The target is the bacterial EndoU nuclease domain-containing protein from Chitinophagaceae, and the binder is a 90-residue minibinder.

Target sequence: MTYSEQEFIKLLFLLSDTQQWLTQMSHDLFAQLPNSSRLKQKSYYLSITAFAHIIERHYYRIERHPGTGKFAIPIHDIIQHIKEAKEETTQPVHGTLNHYRTKDTGTIIGHERNGTPTSFITVITCPAGNIITAFPGIP

Starting binder sequence: MKFEDEKRRKFAEIIYDIAKNSYRELYRNFRKFFKKFDKNSSSESEFMELASDLLNSFEEIIDAVISGDFDDLMEAYEKFEELKKKFEEL

Predicted complex (target, then binder):
Amino acid sequence: MTYSEQEFIKLLFLLSDTQQWLTQMSHDLFAQLPNSSRLKQKSYYLSITAFAHIIERHYYRIERHPGTGKFAIPIHDIIQHIKEAKEETTQPVHGTLNHYRTKDTGTIIGHERNGTPTSFITVITCPAGNIITAFPGIP
Amino acid sequence: MKFEDEKRRKFAEIIYDIAKNSYRELYRNFRKFFKKFDKNSSSESEFMELASDLLNSFEEIIDAVISGDFDDLMEAYEKFEELKKKFEEL
């Protein structure tokens, strides 16, 4: 049986909810143990939750957040560009503990929230270096 | 396979790869704490068995994405929800 794109997106959200519960469970139940914060030690890591967030807010075929920039390329290309941005220099996100990095992908990959075509991808990471989100454009 | 099926297969593979990486992280971290529990304590043993079952059930959900059978997927998810309730009662 073959899933449609919309069915795969529902599966992504289901997996994201499941992973979020497991992550919270591990934090709640193992928080008393030494080094519980080390459960987040892997750097530049795209969780299923972050992936679901990116698709929900920044994929052009999903209209739930119309005021955001949208990637207008296949999802596998979005993921590849995120991976290729890993080595870019990080900068602090003003007013937060998060960091961003920006890479020129060399081709138009979508539009910023104002509709401007862009070749840039920005990836936001938390202090531990885990990926929170990505969007087309510069900060 | 239709041209739309190739796009769907690539999407499923991305979901699978990312989800399996998330599963491996959870599993690795969970194992770091596994040896801290007394193997002779029955309550800690039940806790670890349910936690292991929850992780295995999550892996089953992930594997169902590739199998392409939506009924198998929902069955795996219902099993996860049952295990989750049991775990929350400990």
């Amino acid at each position: 049986m073959t899933y449609s794109e919309q069915e795969f997106i529902k599966l992504l959200f289901l997996l994201s909810d499941t992973q979020q519960w497991l992550t919270q469970m591990s934090h709640d139940l193992f928080a008393q143990l030494p080094n519980s914060s080390r459960l987040k030690q892997k750097s530049y890591y795209l969780s299923i939750t972050a992936f679901a967030h990116i698709i929900e807010r920044h994929y052009y075929r999903i209209e739930r957040h119309p005021g955001t920039g949208k990637f207008a390329i296949p999802i596998h290309d979005i993921i590849q560009h995120i991976k290729e941005a890993k080595e870019e220099t990080t900068q602090p996100v003003h007013g937060t503990l998060n960091h961003y990095r920006t890479k020129d992908t060399g081709t138009i990959i979508g539009h910023e929230r104002n509709g401007t075509p862009t070749s840039f991808i920005t990836v936001i990471t938390c202090p531990a270096g885990n990926i929170i989100t990505a969007f087309p454009g510069i900060p | 396979m239709k041209f739309e099926d190739e796009k769907r297969r690539k999407f499923a593979e991305i979901i699978y790869d990312i989800a399996k990486n998330s599963y491996r992280e959870l599993y690795r971290n969970f194992r770091k704490f596994f040896k801290k529990f007394d193997k002779n304590s029955s309550s800690e043993s039940e806790f670890m068995e349910l936690a292991s079952d929850l992780l295995n059930s999550f892996e089953e959900i992930i594997d169902a994405v590739i199998s392409g059978d939506f009924d198998d997927l929902m069955e795996a998810y219902e099993k996860f929800e049952e295990l989750k309730k049991k775990f929350e009662e400990l």

Every gain, loss and absence of change described below was computed, as were the structures themselves; none was measured in an experiment.

## Asp69Glu

The first mutant carried a single replacement, Asp69Glu, in a binder loop. It was superior to the starting design by the score and became the current lead. The starting design had no reliable predicted placement on the target, so there were no earlier contacts to compare. In the mutant, the backbone of Glu69 hydrogen-bonded to target Tyr3. Glutamate keeps the negative charge of aspartate on a longer side chain, but the modelled bond came from the backbone, so the contacts do not show why the longer side chain should help.

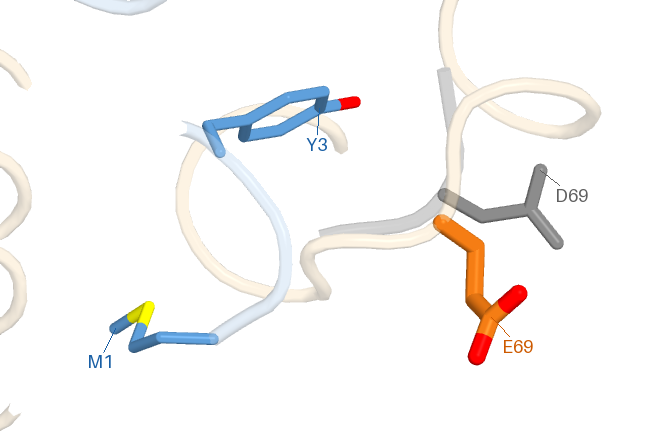
Asp69Glu near target Met1 and Tyr3, with the old side chain in gray, the new one in orange and the target's residues in blue. Throughout, dashed lines are the polar contacts of just the one model drawn; some don't hold up in repeat predictions, and the text doesn't count them.

## Phe3Leu/Ser22Asp

Two replacements in the first binder helix, Phe3Leu and Ser22Asp, were made together. Predicted binding was improved, and the double mutant became the current lead. Residue 3 had no lasting contact with the target before or after. Ser22 had hydrogen-bonded through its side chain to target Tyr45 and to the backbone of target Ile48. Asp22 kept both bonds and also lay against target Gln19, Ser47 and Ile48. A small, polar, charged side chain probably suits this spot, although the paired design leaves the credit undivided. Elsewhere, binder Phe58 gained target Leu15 and Phe70 gained target Glu7, while Glu88 lost its hydrogen bond to target Trp21.

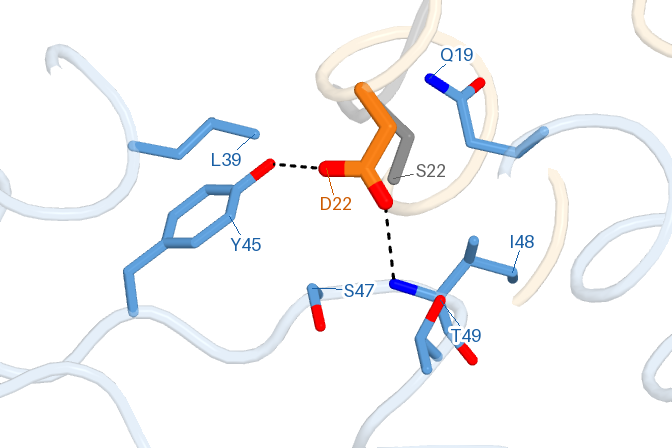
Ser22Asp beside target Gln19, Tyr45, Ser47 and Ile48.

## Phe58Leu/Val65Asp

The next mutant combined Phe58Leu with Val65Asp, both in the second binder helix. It was far inferior by the score, and the current lead stood. In the lead, Phe58 nestled among target Leu15, Thr18, Gln19 and Leu22. Val65 touched target Leu11, and its backbone hydrogen-bonded to target Tyr3. The mutant had no dependable pose, so its new contacts cannot be read. One replacement removed an aromatic ring and the other put a charge beside a leucine; either could plausibly have done the damage, and the pair does not separate them.

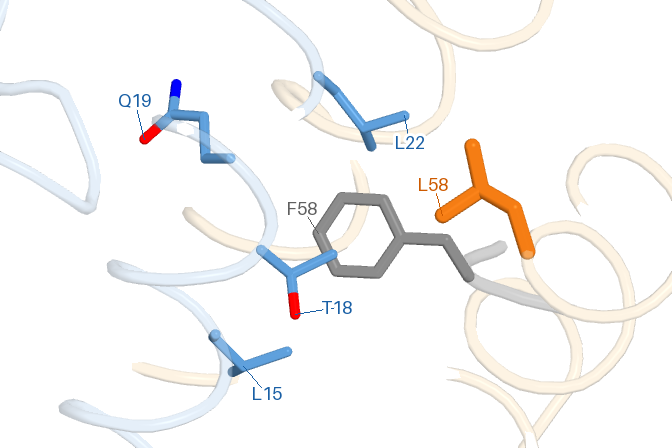
Phe58Leu among target Leu15, Thr18, Gln19 and Leu22.

## Asn21Ile/Lys84Ile

Asn21Ile, in the first binder helix, was joined to Lys84Ile in the third. Together they were predicted to impair binding severely, and the current lead was retained. Asn21 had made only a marginal contact with target Tyr45, whereas Lys84 had rested against target Trp21. No trustworthy arrangement was predicted for the mutant. Isoleucine is greasy but lacks lysine's positive charge and long reach, so the loss of Lys84 from the face of Trp21 may have mattered. The pair alone cannot establish that.

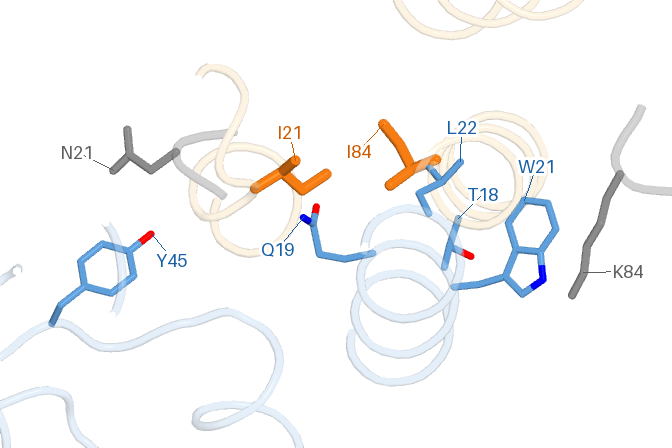
Asn21Ile and Lys84Ile near target Trp21 and Tyr45, with the mutant laid onto the pose of the earlier design.

## Val65Trp/Phe87Ile

This mutant paired Val65Trp, in the second binder helix, with Phe87Ile, in the third. Predicted binding was greatly reduced, and the lead did not change. Val65 had its side chain on target Leu11 and its backbone bonded to target Tyr3, while Phe87 covered target Trp21 and Met25. The mutant's placement on the target was too uncertain to interpret. Tryptophan is much larger than valine and may have been too bulky for position 65, but the loss of the Phe87 ring is an equally open explanation.

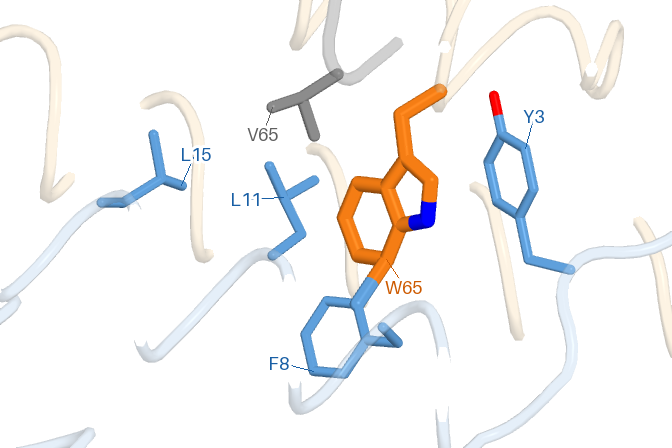
Val65Trp near target Tyr3, Phe8, Leu11 and Leu15.

## Glu25Pro

Glu25Pro was a lone replacement within the first binder helix. The mutant was inferior by the score, and the current lead was kept. The residue's own contact hardly altered: both glutamate and proline made only a slight touch on target Leu39. The changes lay elsewhere. Binder Arg8 and Ala12 lost target Phe8, Asp22 lost target Ser47, and Arg8 and Phe11 moved onto target Ser4. Proline cannot supply the backbone hydrogen bond that a helix normally uses, so a disturbed helix is a likely cause.

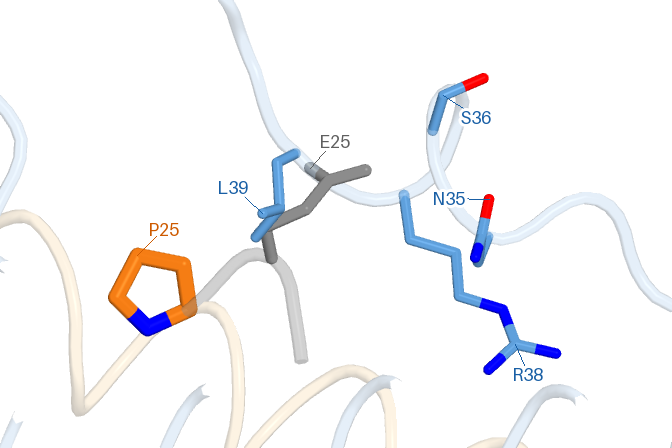
Glu25Pro near target Leu39, with Asn35, Ser36 and Arg38 also drawn.

## Lys84Tyr

Here Lys84Tyr, in the third binder helix, was tested alone. It was expected to hurt binding badly, and the current lead remained in place. Lys84 had lain against target Trp21; with tyrosine there, no credible pose was predicted. An aromatic ring might have seemed a natural partner for tryptophan, yet it did not replace the lysine here. Tyrosine, like the isoleucine tried earlier, has no positive charge, and this shared lack may explain both results, though the isoleucine had come with a second replacement.

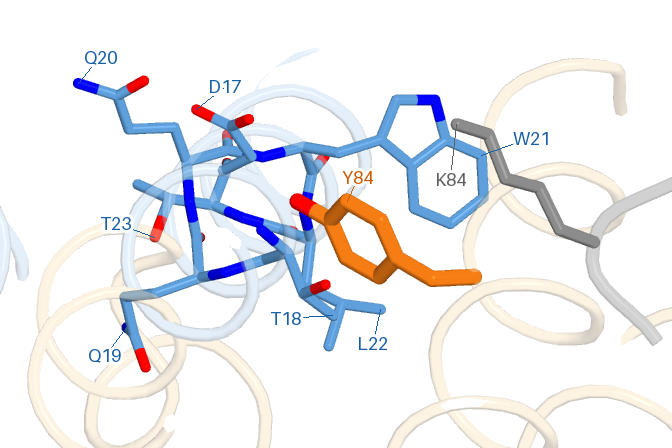
Lys84Tyr near target Trp21 and its neighbors from Asp17 to Thr23, with the mutant laid onto the pose of the earlier design.

## Ile18Val/Lys32Ala

Ile18Val and Lys32Ala, both in the first binder helix, were introduced together. The double mutant was far inferior by the score and was not carried forward. Ile18 had sat against target Ser47, Ile48 and Phe51, and Lys32 had made a faint contact with target Phe30. No firm binding arrangement remained from which to read new contacts. Valine differs from isoleucine by one carbon and is still hydrophobic, while alanine removes nearly all of the lysine side chain. The result does not show which replacement was responsible.

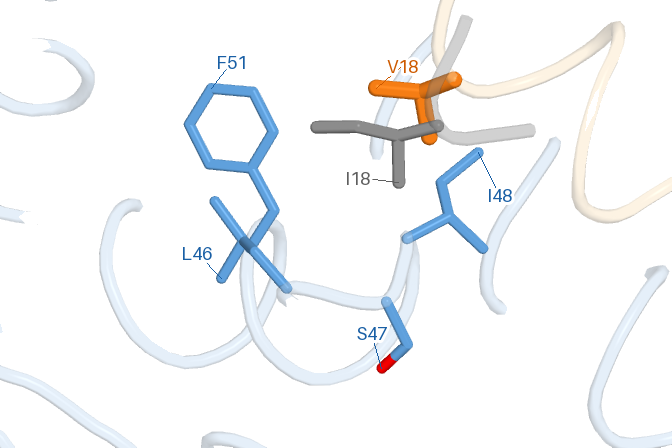
Ile18Val facing target Leu46, Ser47, Ile48 and Phe51.

## Ala19Trp/Phe70Asn

Ala19Trp, in the first binder helix, accompanied Phe70Asn, in the third. Predicted binding was sharply reduced, leaving the current lead as it was. Ala19 had lightly met target Leu15 and Ile48, and Phe70 had covered target Tyr3, Glu7 and Lys10. The model no longer placed the mutant with any assurance. The first replacement put a very large side chain where a tiny one had been, and the second exchanged an aromatic ring for a small polar group. Both are plausible causes, and neither was isolated.

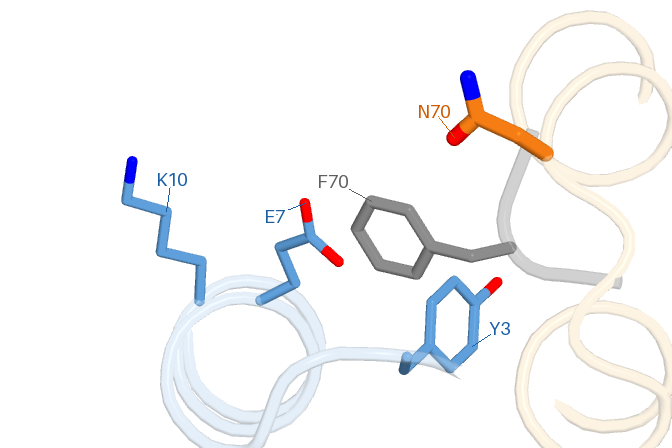
Phe70Asn near target Tyr3, Glu7 and Lys10.

## Ile14Val

Ile14Val was a single replacement in the first binder helix. It was predicted to improve binding, and the mutant became the current lead. Ile14 had touched target Phe51 and His76; Val14 kept both and added target Ile79. The smaller side chain, still hydrophobic, may simply fit better among these neighbors. Nearby, binder Phe11 gained target Ile9 and Ala12 gained target Met1, so the benefit may not have come from position 14 directly.

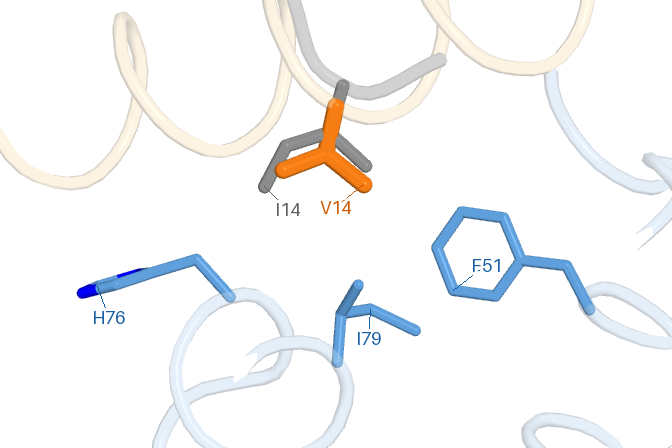
Ile14Val against target Phe51, His76 and Ile79.

## Glu88Phe

Glu88Phe replaced a charged residue near the end of the third binder helix. The mutant was inferior by the score, and the current lead held its place. Glu88 had both rested on target Trp21 and hydrogen-bonded to it. Phe88 still met the tryptophan but, having no polar group on its side chain, could not keep the bond. That loss is the likeliest reading of the result: at this edge of Trp21, hydrophobic contact alone did not make up for it.

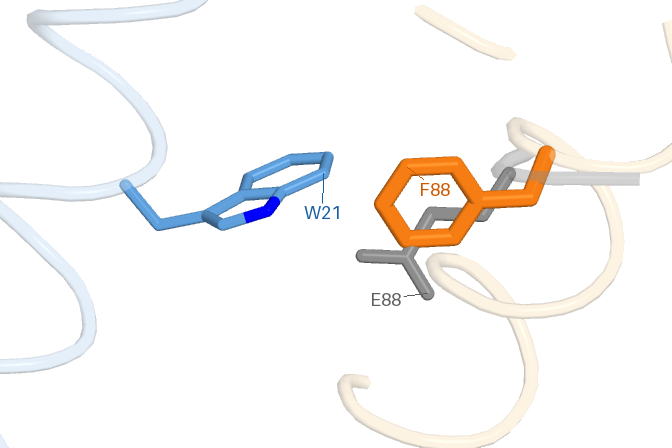
Glu88Phe beside target Trp21.

## Asp22Tyr

Asp22Tyr returned to a position in the first binder helix that had already been changed. The new mutant was predicted to impair binding severely, and the lead was unchanged. Asp22 had hydrogen-bonded to target Tyr45, through both side chain and backbone, and to the backbone of target Ile48. Tyr22 gave up all of these and turned to target Gln19, Leu22 and Thr23, where it formed new hydrogen bonds. Tyrosine is larger and uncharged, so it probably could not occupy the site that had held the aspartate.

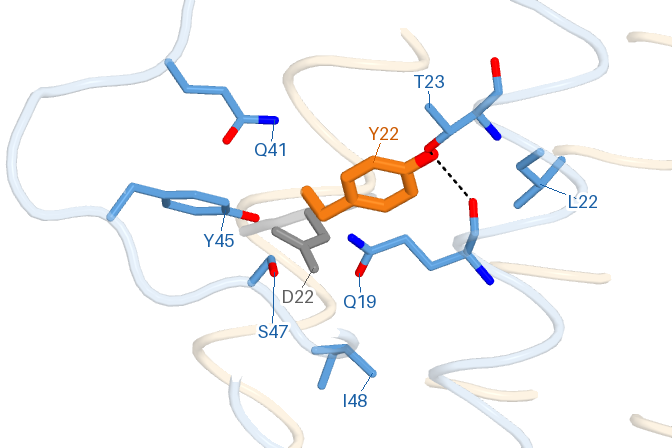
Asp22Tyr between target Tyr45, Ser47 and Ile48 and target Gln19, Leu22 and Thr23.

## Phe70Arg/Leu73Lys

Phe70Arg and Leu73Lys placed two positive charges in the third binder helix. Predicted binding was far worse than for the current lead, which was kept. Phe70 had covered target Tyr3 and Glu7, and Leu73 had lain against target Tyr3 and Leu11. The mutant had no pose worth interpreting. Arginine might have been expected to attract Glu7, but two charges also replaced two hydrophobic groups in a partly greasy patch, which may have cost more. The separate effects remain unknown.

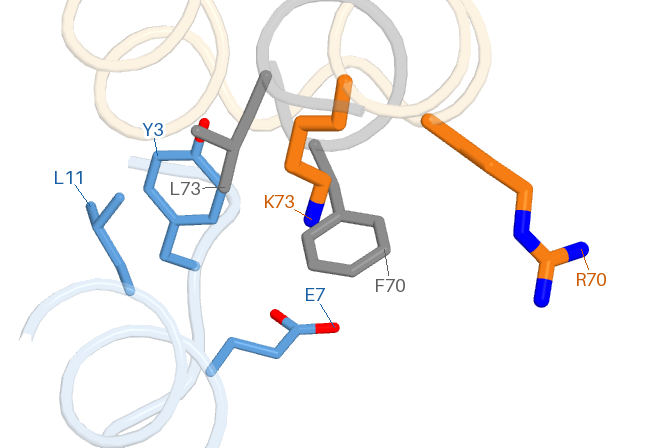
Phe70Arg and Leu73Lys near target Tyr3, Glu7 and Leu11, with the mutant laid onto the pose of the earlier design.

## Leu73Thr

Leu73Thr was tested alone at the same place in the third binder helix. It was superior by the score and became the current lead. Leu73 had touched target Tyr3 and Leu11. Thr73 stayed against Leu11 and formed a hydrogen bond to Tyr3. Threonine is small and has both a hydroxyl and a methyl group, so it could plausibly serve a polar and a hydrophobic neighbor at once. Binder Met74 also gained target Leu14, and the backbone of Gly68 exchanged a bond to target Thr2 for one to Tyr3.

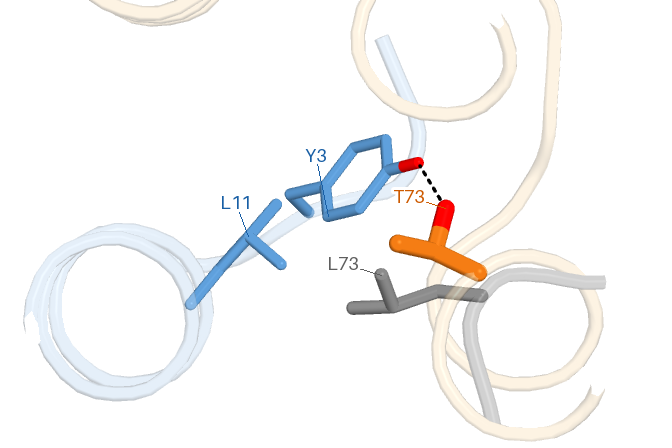
Leu73Thr between target Tyr3 and Leu11.

## Ile18Val/Glu25Leu

Ile18Val appeared again in the first binder helix, now with Glu25Leu. The pair was expected to help binding, and the mutant became the current lead. Val18 kept every neighbor of Ile18: target Leu46, Ser47, Ile48 and Phe51. Glu25 had formed a salt bridge with target Lys42; Leu25 gave that up and lay against target Tyr45 instead. The trade of charge for hydrophobic contact may have paid, but the two replacements were not separated. Binder Asn21 and Asn29 also gained hydrogen bonds, to target Tyr45 and to the backbone of target Lys40.

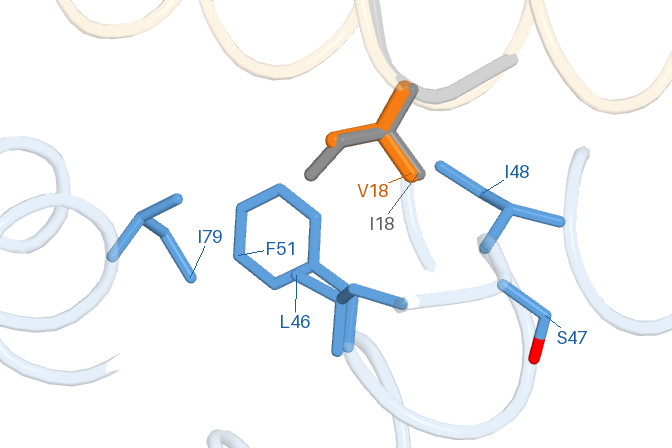
Ile18Val against target Leu46, Ser47, Ile48 and Phe51, with Ile79 also drawn.

## Leu26Phe/Phe87Leu

Leu26Phe, in the first binder helix, was combined with Phe87Leu, in the third. The double mutant was inferior by the score, and the current lead stayed. Phe26 kept target Leu22 and reached target Ser26 and Phe30 as well, whereas Leu87 kept target Met25 but lost target Trp21. Binder Asn21 and Asn29 lost their hydrogen bonds to target Tyr45 and the backbone of Lys40. The larger ring at 26 may have shifted the helix, but the pair leaves this unsettled.

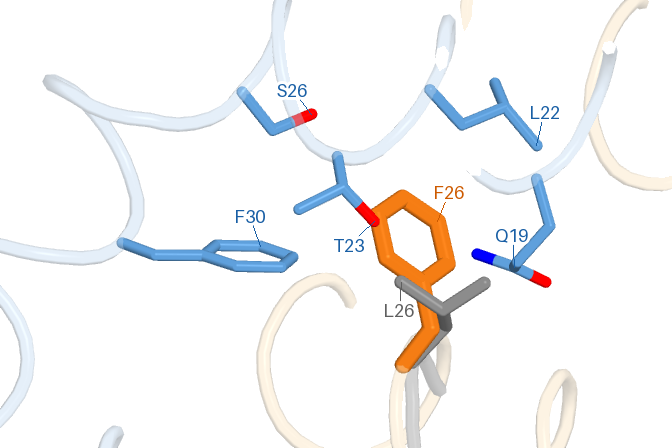
Leu26Phe near target Leu22, Ser26 and Phe30.

## Leu26Phe

Leu26Phe was then made without its partner. By itself it was predicted to impair binding severely, and the lead was not replaced. Phe26 again touched target Leu22 and Ser26, more than Leu26 had managed. Even so, the backbone of binder Asn21 lost its hydrogen bond to target Tyr45, Lys32 lost target Phe30 and Lys36 lost target Leu33. The bulkier side chain probably gained its local contact at the expense of its neighbors.

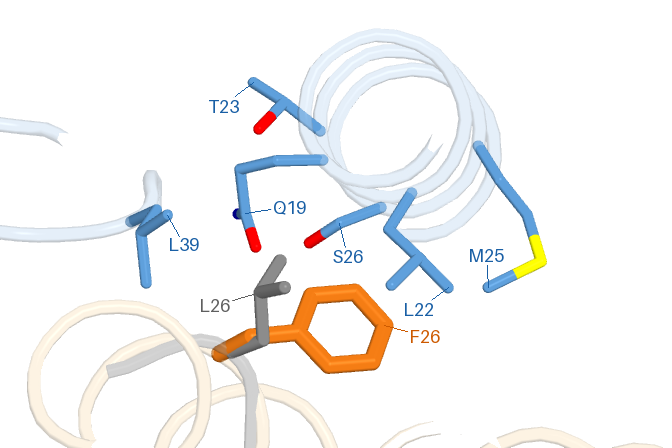
Leu26Phe near target Leu22 and Ser26.

## Lys2Leu/Gly68Leu

The last mutant joined Lys2Leu, in the first binder helix, to Gly68Leu, in a loop. Predicted binding was essentially unchanged, and the current lead was retained. Residue 2 had no lasting target contact in either form. The backbone of Gly68 had hydrogen-bonded to target Thr2; Leu68 lost this and met target Phe8 instead. Binder Ala64 also lost its backbone bond to target Tyr3. New hydrophobic contact may have offset lost hydrogen bonds, leaving little net effect.

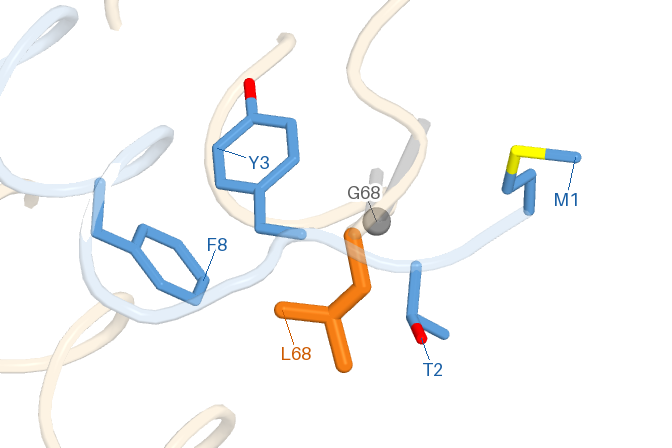
Gly68Leu near target Thr2 and Phe8, with Met1 and Tyr3 also drawn.

## The final design

The best design was the Ile18Val/Glu25Leu mutant, which also carried Phe3Leu, Ile14Val, Ser22Asp, Asp69Glu and Leu73Thr. It was far superior to the starting design by the score, and its predicted interface was confident.

Final binder sequence: MKLEDEKRRKFAEVIYDVAKNDYRLLYRNFRKFFKKFDKNSSSESEFMELASDLLNSFEEIIDAVISGEFDDTMEAYEKFEELKKKFEEL

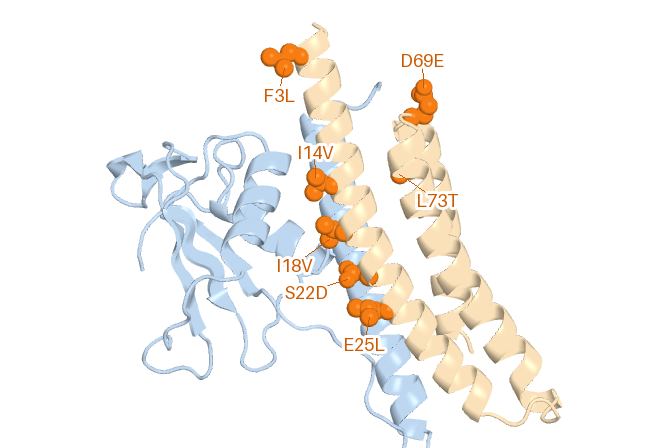
The whole final complex, with the target in pale blue, the binder in pale orange and the side chains that differ from the start as orange spheres.

## What this target wants from a binder

The predictions favor a first helix with compact hydrophobic side chains facing target Ile48, Phe51 and His76. Valine did well alone at position 14; at 18 it succeeded in one pair and failed in another, so its own effect is unsettled. Position 22 favors a small polar residue, best as aspartate, that can bond to target Tyr45 and the backbone of Ile48; tyrosine is to be avoided. Position 25 may accept leucine, but proline is disfavored, and position 26 favors leucine over phenylalanine.

Around target Trp21, the predictions favor Lys84 and Glu88, whose replacement by aromatic residues was unfavorable. Phe58 and Phe87 supply broad hydrophobic contact there and along the neighboring helix. Their replacements failed only in company, so keeping them is a cautious choice, not a demonstrated need.

Near target Tyr3 and Leu11, threonine is favored at position 73, where it can meet both. Keeping Phe70 and Val65 is prudent, since every mutant that changed either fared far worse, though always with a second replacement. Glutamate is favored at 69, for reasons the contacts leave open. More generally, a larger side chain that gains a local contact is a poor bargain if it disturbs the hydrogen bonds around it.